# Tuning a helical minibinder against an L,D-TPase domain protein

The target is an L,D-TPase catalytic domain-containing protein from Sphingomonadaceae.

Target sequence: MNITTIETVEAKQTSTELADEAYADFVMKFDRTSLKPNSYVWDAKGASGEARVVVSLDRQMAFAYKGDSLVGAASVSTAKEGKLTPKGIFPIWLKKPMHYSSKYDNAPMPYMQMIDKYGIALHAGHNPGYPASAGCIRLPQQFAKNLYGITNLDSTVYIGA

Starting binder: MDYFDKLFKKYPMPKMTTEELIALFKKEAPKLSKKMKKELLDKVLMFIEEKENAKNGNYIDLQ

Predicted complex (target, then binder):
Amino acid sequence: MNITTIETVEAKQTSTELADEAYADFVMKFDRTSLKPNSYVWDAKGASGEARVVVSLDRQMAFAYKGDSLVGAASVSTAKEGKLTPKGIFPIWLKKPMHYSSKYDNAPMPYMQMIDKYGIALHAGHNPGYPASAGCIRLPQQFAKNLYGITNLDSTVYIGA
Amino acid sequence: MDYFDKLFKKYPMPKMTTEELIALFKKEAPKLSKKMKKELLDKVLMFIEEKENAKNGNYIDLQ
Repeated sequence: MNITTIETVEAKQTSTELADEAYADFVMKFDRTSLKPNSYVWDAKGASGEARVVVSLDRQMAFAYKGDSLVGAASVSTAKEGKLTPKGIFPIWLKKPMHYSSKYDNAPMPYMQMIDKYGIALHAGHNPGYPASAGCIRLPQQFAKNLYGITNLDSTVYIGA
Repeated sequence: MDYFDKLFKKYPMPKMTTEELIALFKKEAPKLSKKMKKELLDKVLMFIEEKENAKNGNYIDLQ
């Protein structure tokens, strides 16, 4: 399987613009400006189309879409200082309901969705609502489960500021 | 007089509640370009954050 990631300046800018737009959509749909650590919102009623994910590193939030419709948002935890969650445009190329990390002492990664060749993934995990991971995007458990259920292989993940 | 000058004269944002500020954003945002929508949201968030800090006893000197 070929894993094509796009981490150009233009892709990072596009993903940051999409993250800003997703946050505005979140405020409009869910009538709030923030989420408590490890919390989420979800409302997929009436939504259709292909799933995609938008992550804002600065806000420590992820947003789920079906087509043009925002269907959920979550507090997340991404790479801590000295580690990297990359910005750009990434495919979900591997999905497992449970994955055990060979790099990190067989740590469990529920609802794992891998997005690059270096092992960066979306998964359920410890989520203090600020950057605390080695690079993965840690999600609230129920949000990770819901997201896993709507995404497919080659679903797009946009990671911006 | 530009859009934001007119908006600020019409709506007394420092006195508006969080709910009123969100409602203003929802009303105005669909009419705006992406750039102006982001600018309006940033202003609304500034006032909401100020109110949340005051309510929770967290005072931030913005001077």

All structures and binding effects described here are computational predictions, not measurements.

## The surface from target E21 to T33

The starting binder is the first reference, the design on which each variant is built and against which it is judged. The first variant is L45→Q/I48→Y, in binder helix 3, where L45 rests against target Y23 and T33 and I48 only grazes T33. The pair is predicted to be damaging. No reliable bound structure emerges, but a polar amide at 45 and a bulky ring at 48 could each disturb the packing.

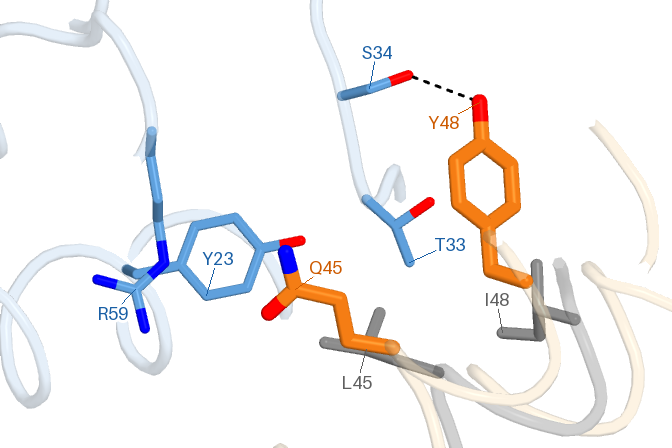
L45→Q/I48→Y near target Y23 and T33, with old side chains in gray, new ones in orange and target residues in blue. In every panel, a dashed line is a polar contact in that particular model; the text counts only contacts that most of the models share.

In K26→Y/L41→V, the binder gives up a helix 2 lysine that lies against target M28 and forms a salt bridge with D31, and a helix 3 leucine that covers target Y23 and A24. This variant is predicted to be severely harmful, and its placement is uncertain. Tyrosine lacks the positive charge and valine has less reach, so either swap could be responsible.

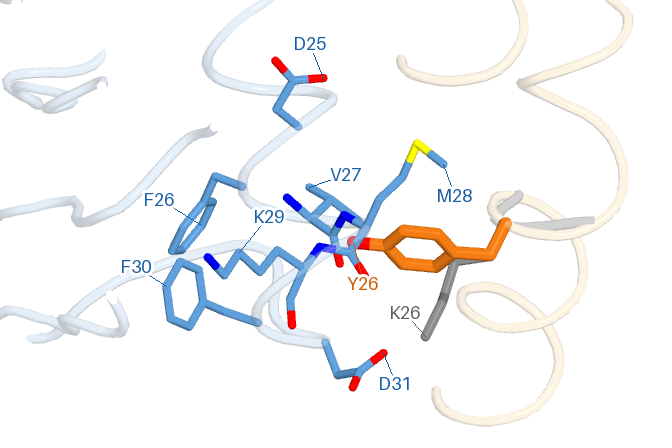
K26→Y, overlaid on the reference pose beside target M28 and D31.

Binder K34 leans on target E21 and pairs with its charge. K34→Q/L45→Y replaces both this lysine and the leucine beside target Y23 and T33. Together the swaps are predicted to be harmful. The new contacts are unresolved, though glutamine cannot keep a salt bridge and tyrosine may be too large for the site.

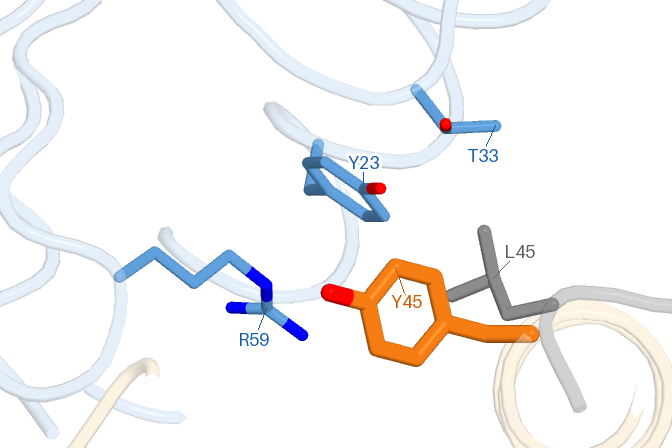
L45→Y with target Y23, T33 and R59.

L45→F changes only the leucine that meets target Y23 and T33. Even alone, it is predicted to be damaging, and it yields no trustworthy pose. Phenylalanine is nonpolar too, so the likely problem is the size or shape of its ring.

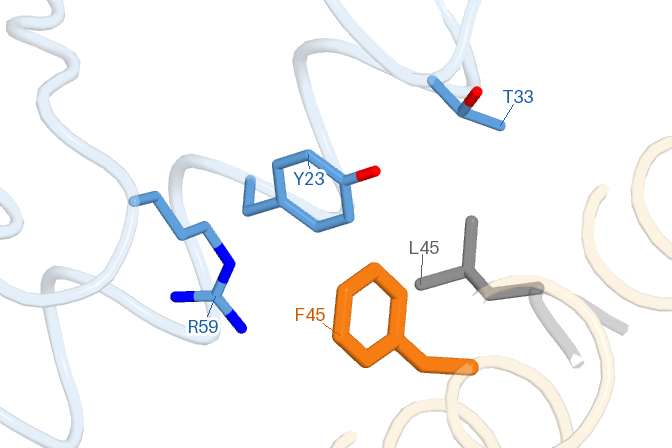
L45→F beside target Y23, T33 and R59.

K26→E/K34→F removes the lysines that pair with target D31 and E21, the first of which also touches M28. The combination is predicted to be strongly damaging. Its geometry is unclear, but neither new residue can form those salt bridges, and E26 may repel target D31.

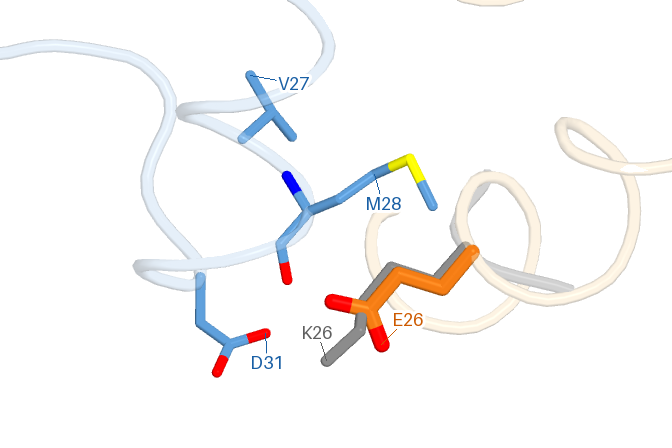
K26→E, superimposed on the reference pose near target V27, M28 and D31.

## The far end of helix 3 and the central contacts

K26→M/E52→V again replaces the lysine at target M28 and D31, along with a helix 3 glutamate that has no lasting target contact. These swaps are predicted to be very harmful, and no convincing complex results. Methionine resembles the nonpolar stem of lysine without its charge, which suggests that the charge matters, although V52 may share the blame.

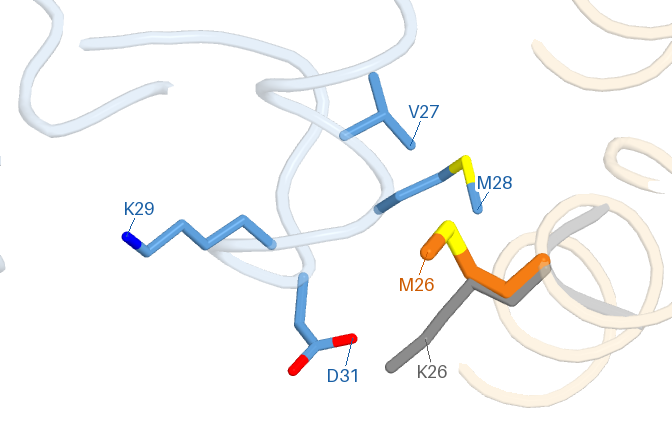
K26→M, placed on the reference pose beside target M28 and D31.

I48→M alters only the binder residue that brushes target T33. The swap is predicted to be harmful. So light a contact does not explain the result, and the methionine cannot be placed reliably; perhaps a long, flexible side chain fits poorly here.

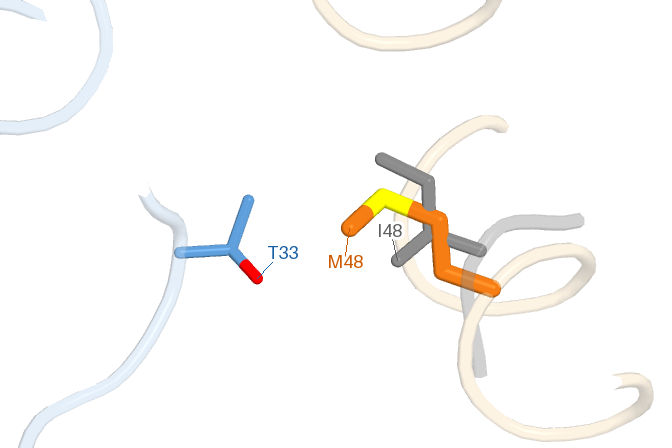
I48→M next to target T33.

With L41→F/E52→Y, aromatic rings replace the leucine over target Y23 and A24 and the glutamate that lacks a steady partner. The variant is predicted to be severely damaging. With no dependable pose, one possible explanation is that F41 crowds a closely fitted surface, but its effect cannot be separated from that of Y52.

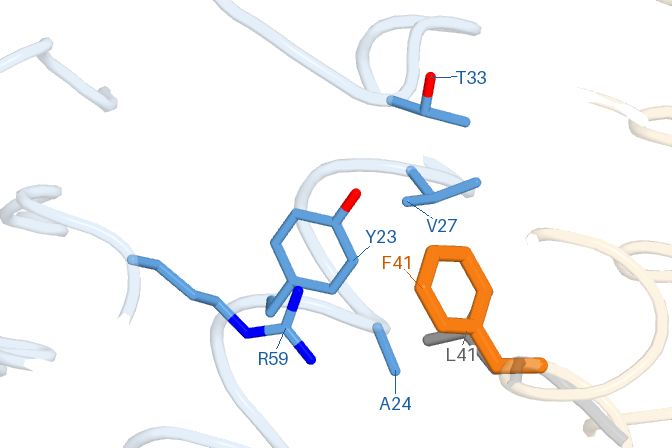
L41→F, overlaid on the reference pose near target Y23, A24 and V27.

## The acidic patch at target D20 and E21

K34→R/K38→H changes two lysines a helical turn apart: K34 is bridged to target E21, and K38 lies against target D20. This pair is predicted to be advantageous, and the variant becomes the reference. R34 keeps the salt bridge, while H38 stays against D20 and adds a hydrogen bond to E21. Elsewhere, binder I22 and K26 gain packing against target R32 and D31, respectively, and binder F25 loses touch with target A24. Richer polar bonding around E21 may explain the gain, though neither swap can be credited alone.

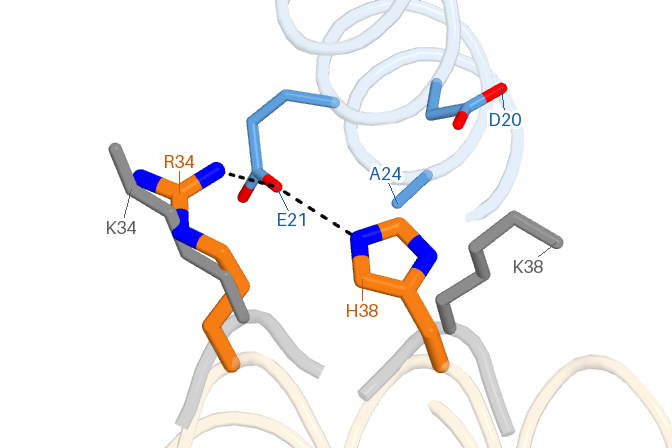
K34→R/K38→H with target D20, E21 and A24.

On this new reference, R34→P replaces the arginine paired with target E21. Proline is predicted to be highly damaging, leaving the bound arrangement in doubt. Loss of the salt bridge is a likely cause, and proline's constrained backbone may also alter the helix.

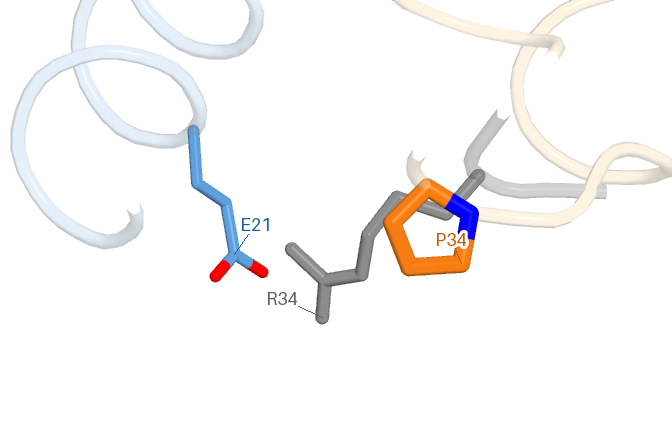
R34→P beside target E21.

## Target V27 and M28 and the flanking salt bridges

In binder helix 2, F25 sits on target V27 and M28, while K26 touches M28 and pairs with D31. F25→W/K26→R keeps the aromatic and basic character of these positions. It is nevertheless predicted to be very harmful. The new contacts cannot be assigned, but both side chains are larger, and one or both may no longer fit.

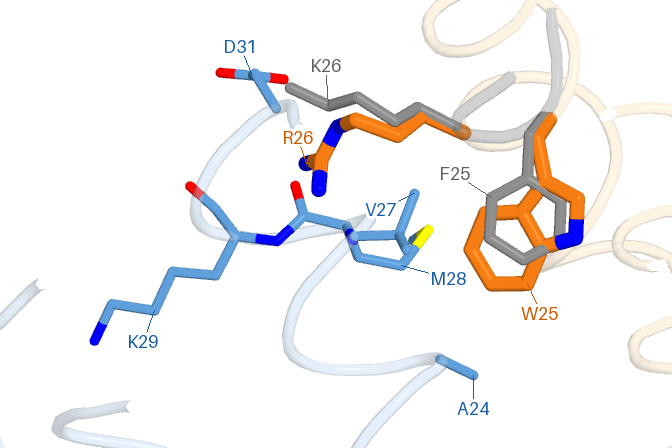
F25→W/K26→R, superimposed on the reference pose near target V27, M28 and D31.

R34→E reverses the charge of the binder residue bridged to target E21. The reversal is predicted to be severely harmful. Although the model settles on no clear pose, replacing an attraction with two neighboring carboxylates is a plausible cause.

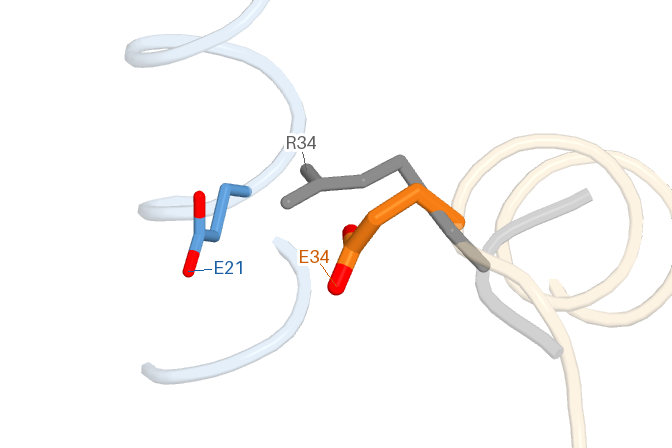
R34→E next to target E21.

F25→K/I48→A exchanges the ring on target V27 and M28 for a charged chain, and trims the isoleucine that skims target T33. The two swaps are predicted to be strongly damaging, with no credible bound model. Losing the nonpolar cover at 25 seems the likelier cause, though alanine may also be too short at 48.

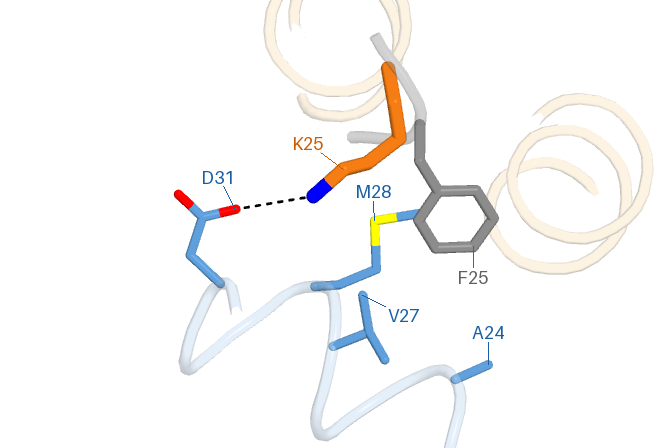
F25→K among target A24, V27, M28 and D31.

K26→L/R34→E replaces the lysine at target M28 and D31 and the arginine at target E21. This combination is also predicted to be highly damaging, and its contacts are undetermined. Neither salt bridge can survive, but R34→E is already very harmful by itself, so little can be inferred about L26.

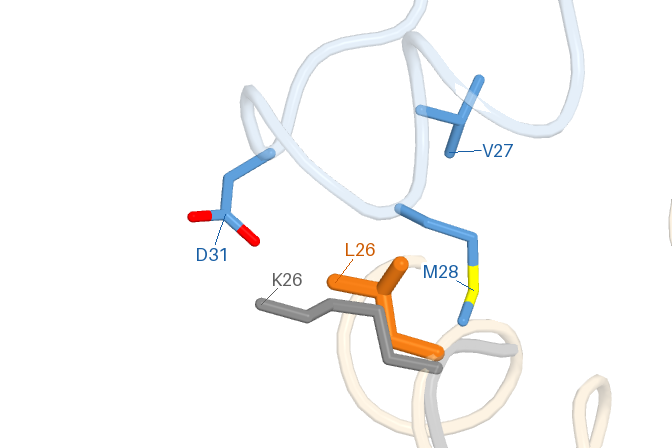
K26→L, placed on the reference pose beside target V27, M28 and D31.

## The patch at target Y23 and T33

P14→S/I48→V changes a binder loop proline with no regular target partner and the isoleucine at the fringe of target T33. The variant is predicted to be helpful, and both swaps join R34 and H38 in the reference. V48 now packs against T33, while S14 still makes no consistent contact. The compact valine may seat better, although an indirect effect of the loop cannot be excluded.

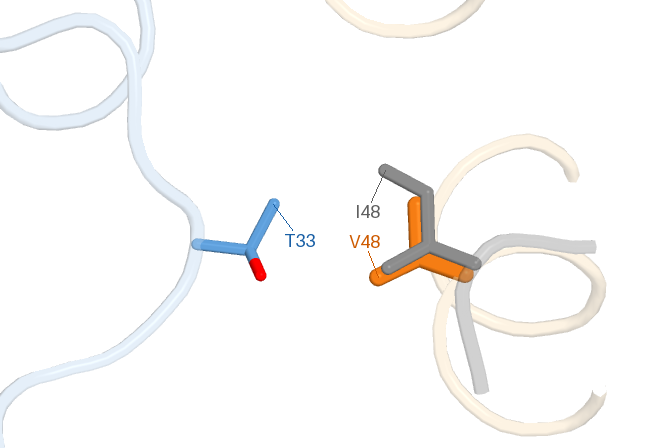
I48→V beside target T33.

L45→V shortens the binder side chain that rests on target Y23 and T33. This swap is predicted to be advantageous and is carried forward. V45 retains both contacts, and binder L41 now also reaches target V27. A smaller nonpolar residue may let helix 3 settle closer, which would fit the poorer predictions for the variants with phenylalanine, tyrosine or glutamine here.

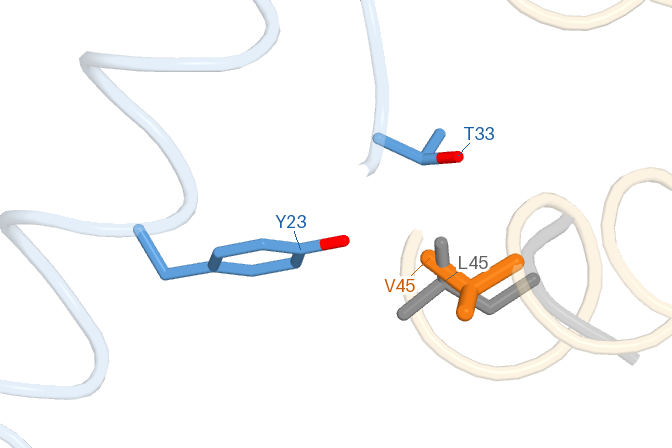
L45→V with target Y23 and T33.

## The whole interface

The best design carries P14→S/K34→R/K38→H/L45→V/I48→V, a set predicted to be strongly advantageous relative to the start, and its interface is modelled with confidence.

Final binder: MDYFDKLFKKYPMSKMTTEELIALFKKEAPKLSRKMKHELLDKVVMFVEEKENAKNGNYIDLQ

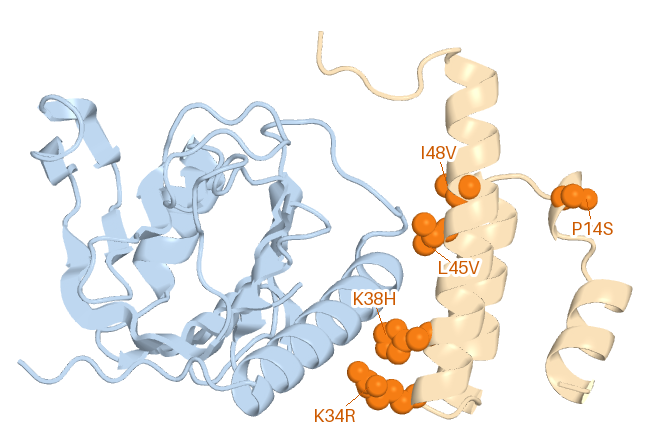
The final complex, with the target in pale blue, the binder in pale orange and the side chains that differ from the start as orange spheres.

The predictions favor a closely fitted nonpolar center flanked by positive charges. In the center, binder F25 covers target V27 and M28, and binder L41 covers target Y23, A24 and V27. Compact valines at 45 and 48 meet target T33, with V45 also touching Y23.

On one flank, binder K26 pairs with target D31 and hydrogen bonds to the backbone of M28, while binder I22 lies along target D31, R32 and T33. On the other, binder R34 and K37 form salt bridges with target E21, and binder H38 hydrogen bonds to E21 and rests on D20. I22 and K37 are never varied, so their roles rest on the modelled contacts alone.

The clearest things to avoid are proline or a negative charge at 34, an aromatic ring at 45 and methionine at 48. The predictions also favor keeping F25, K26 and L41: every variant that replaces one is predicted to be severely damaging, although each of those variants carries a second swap.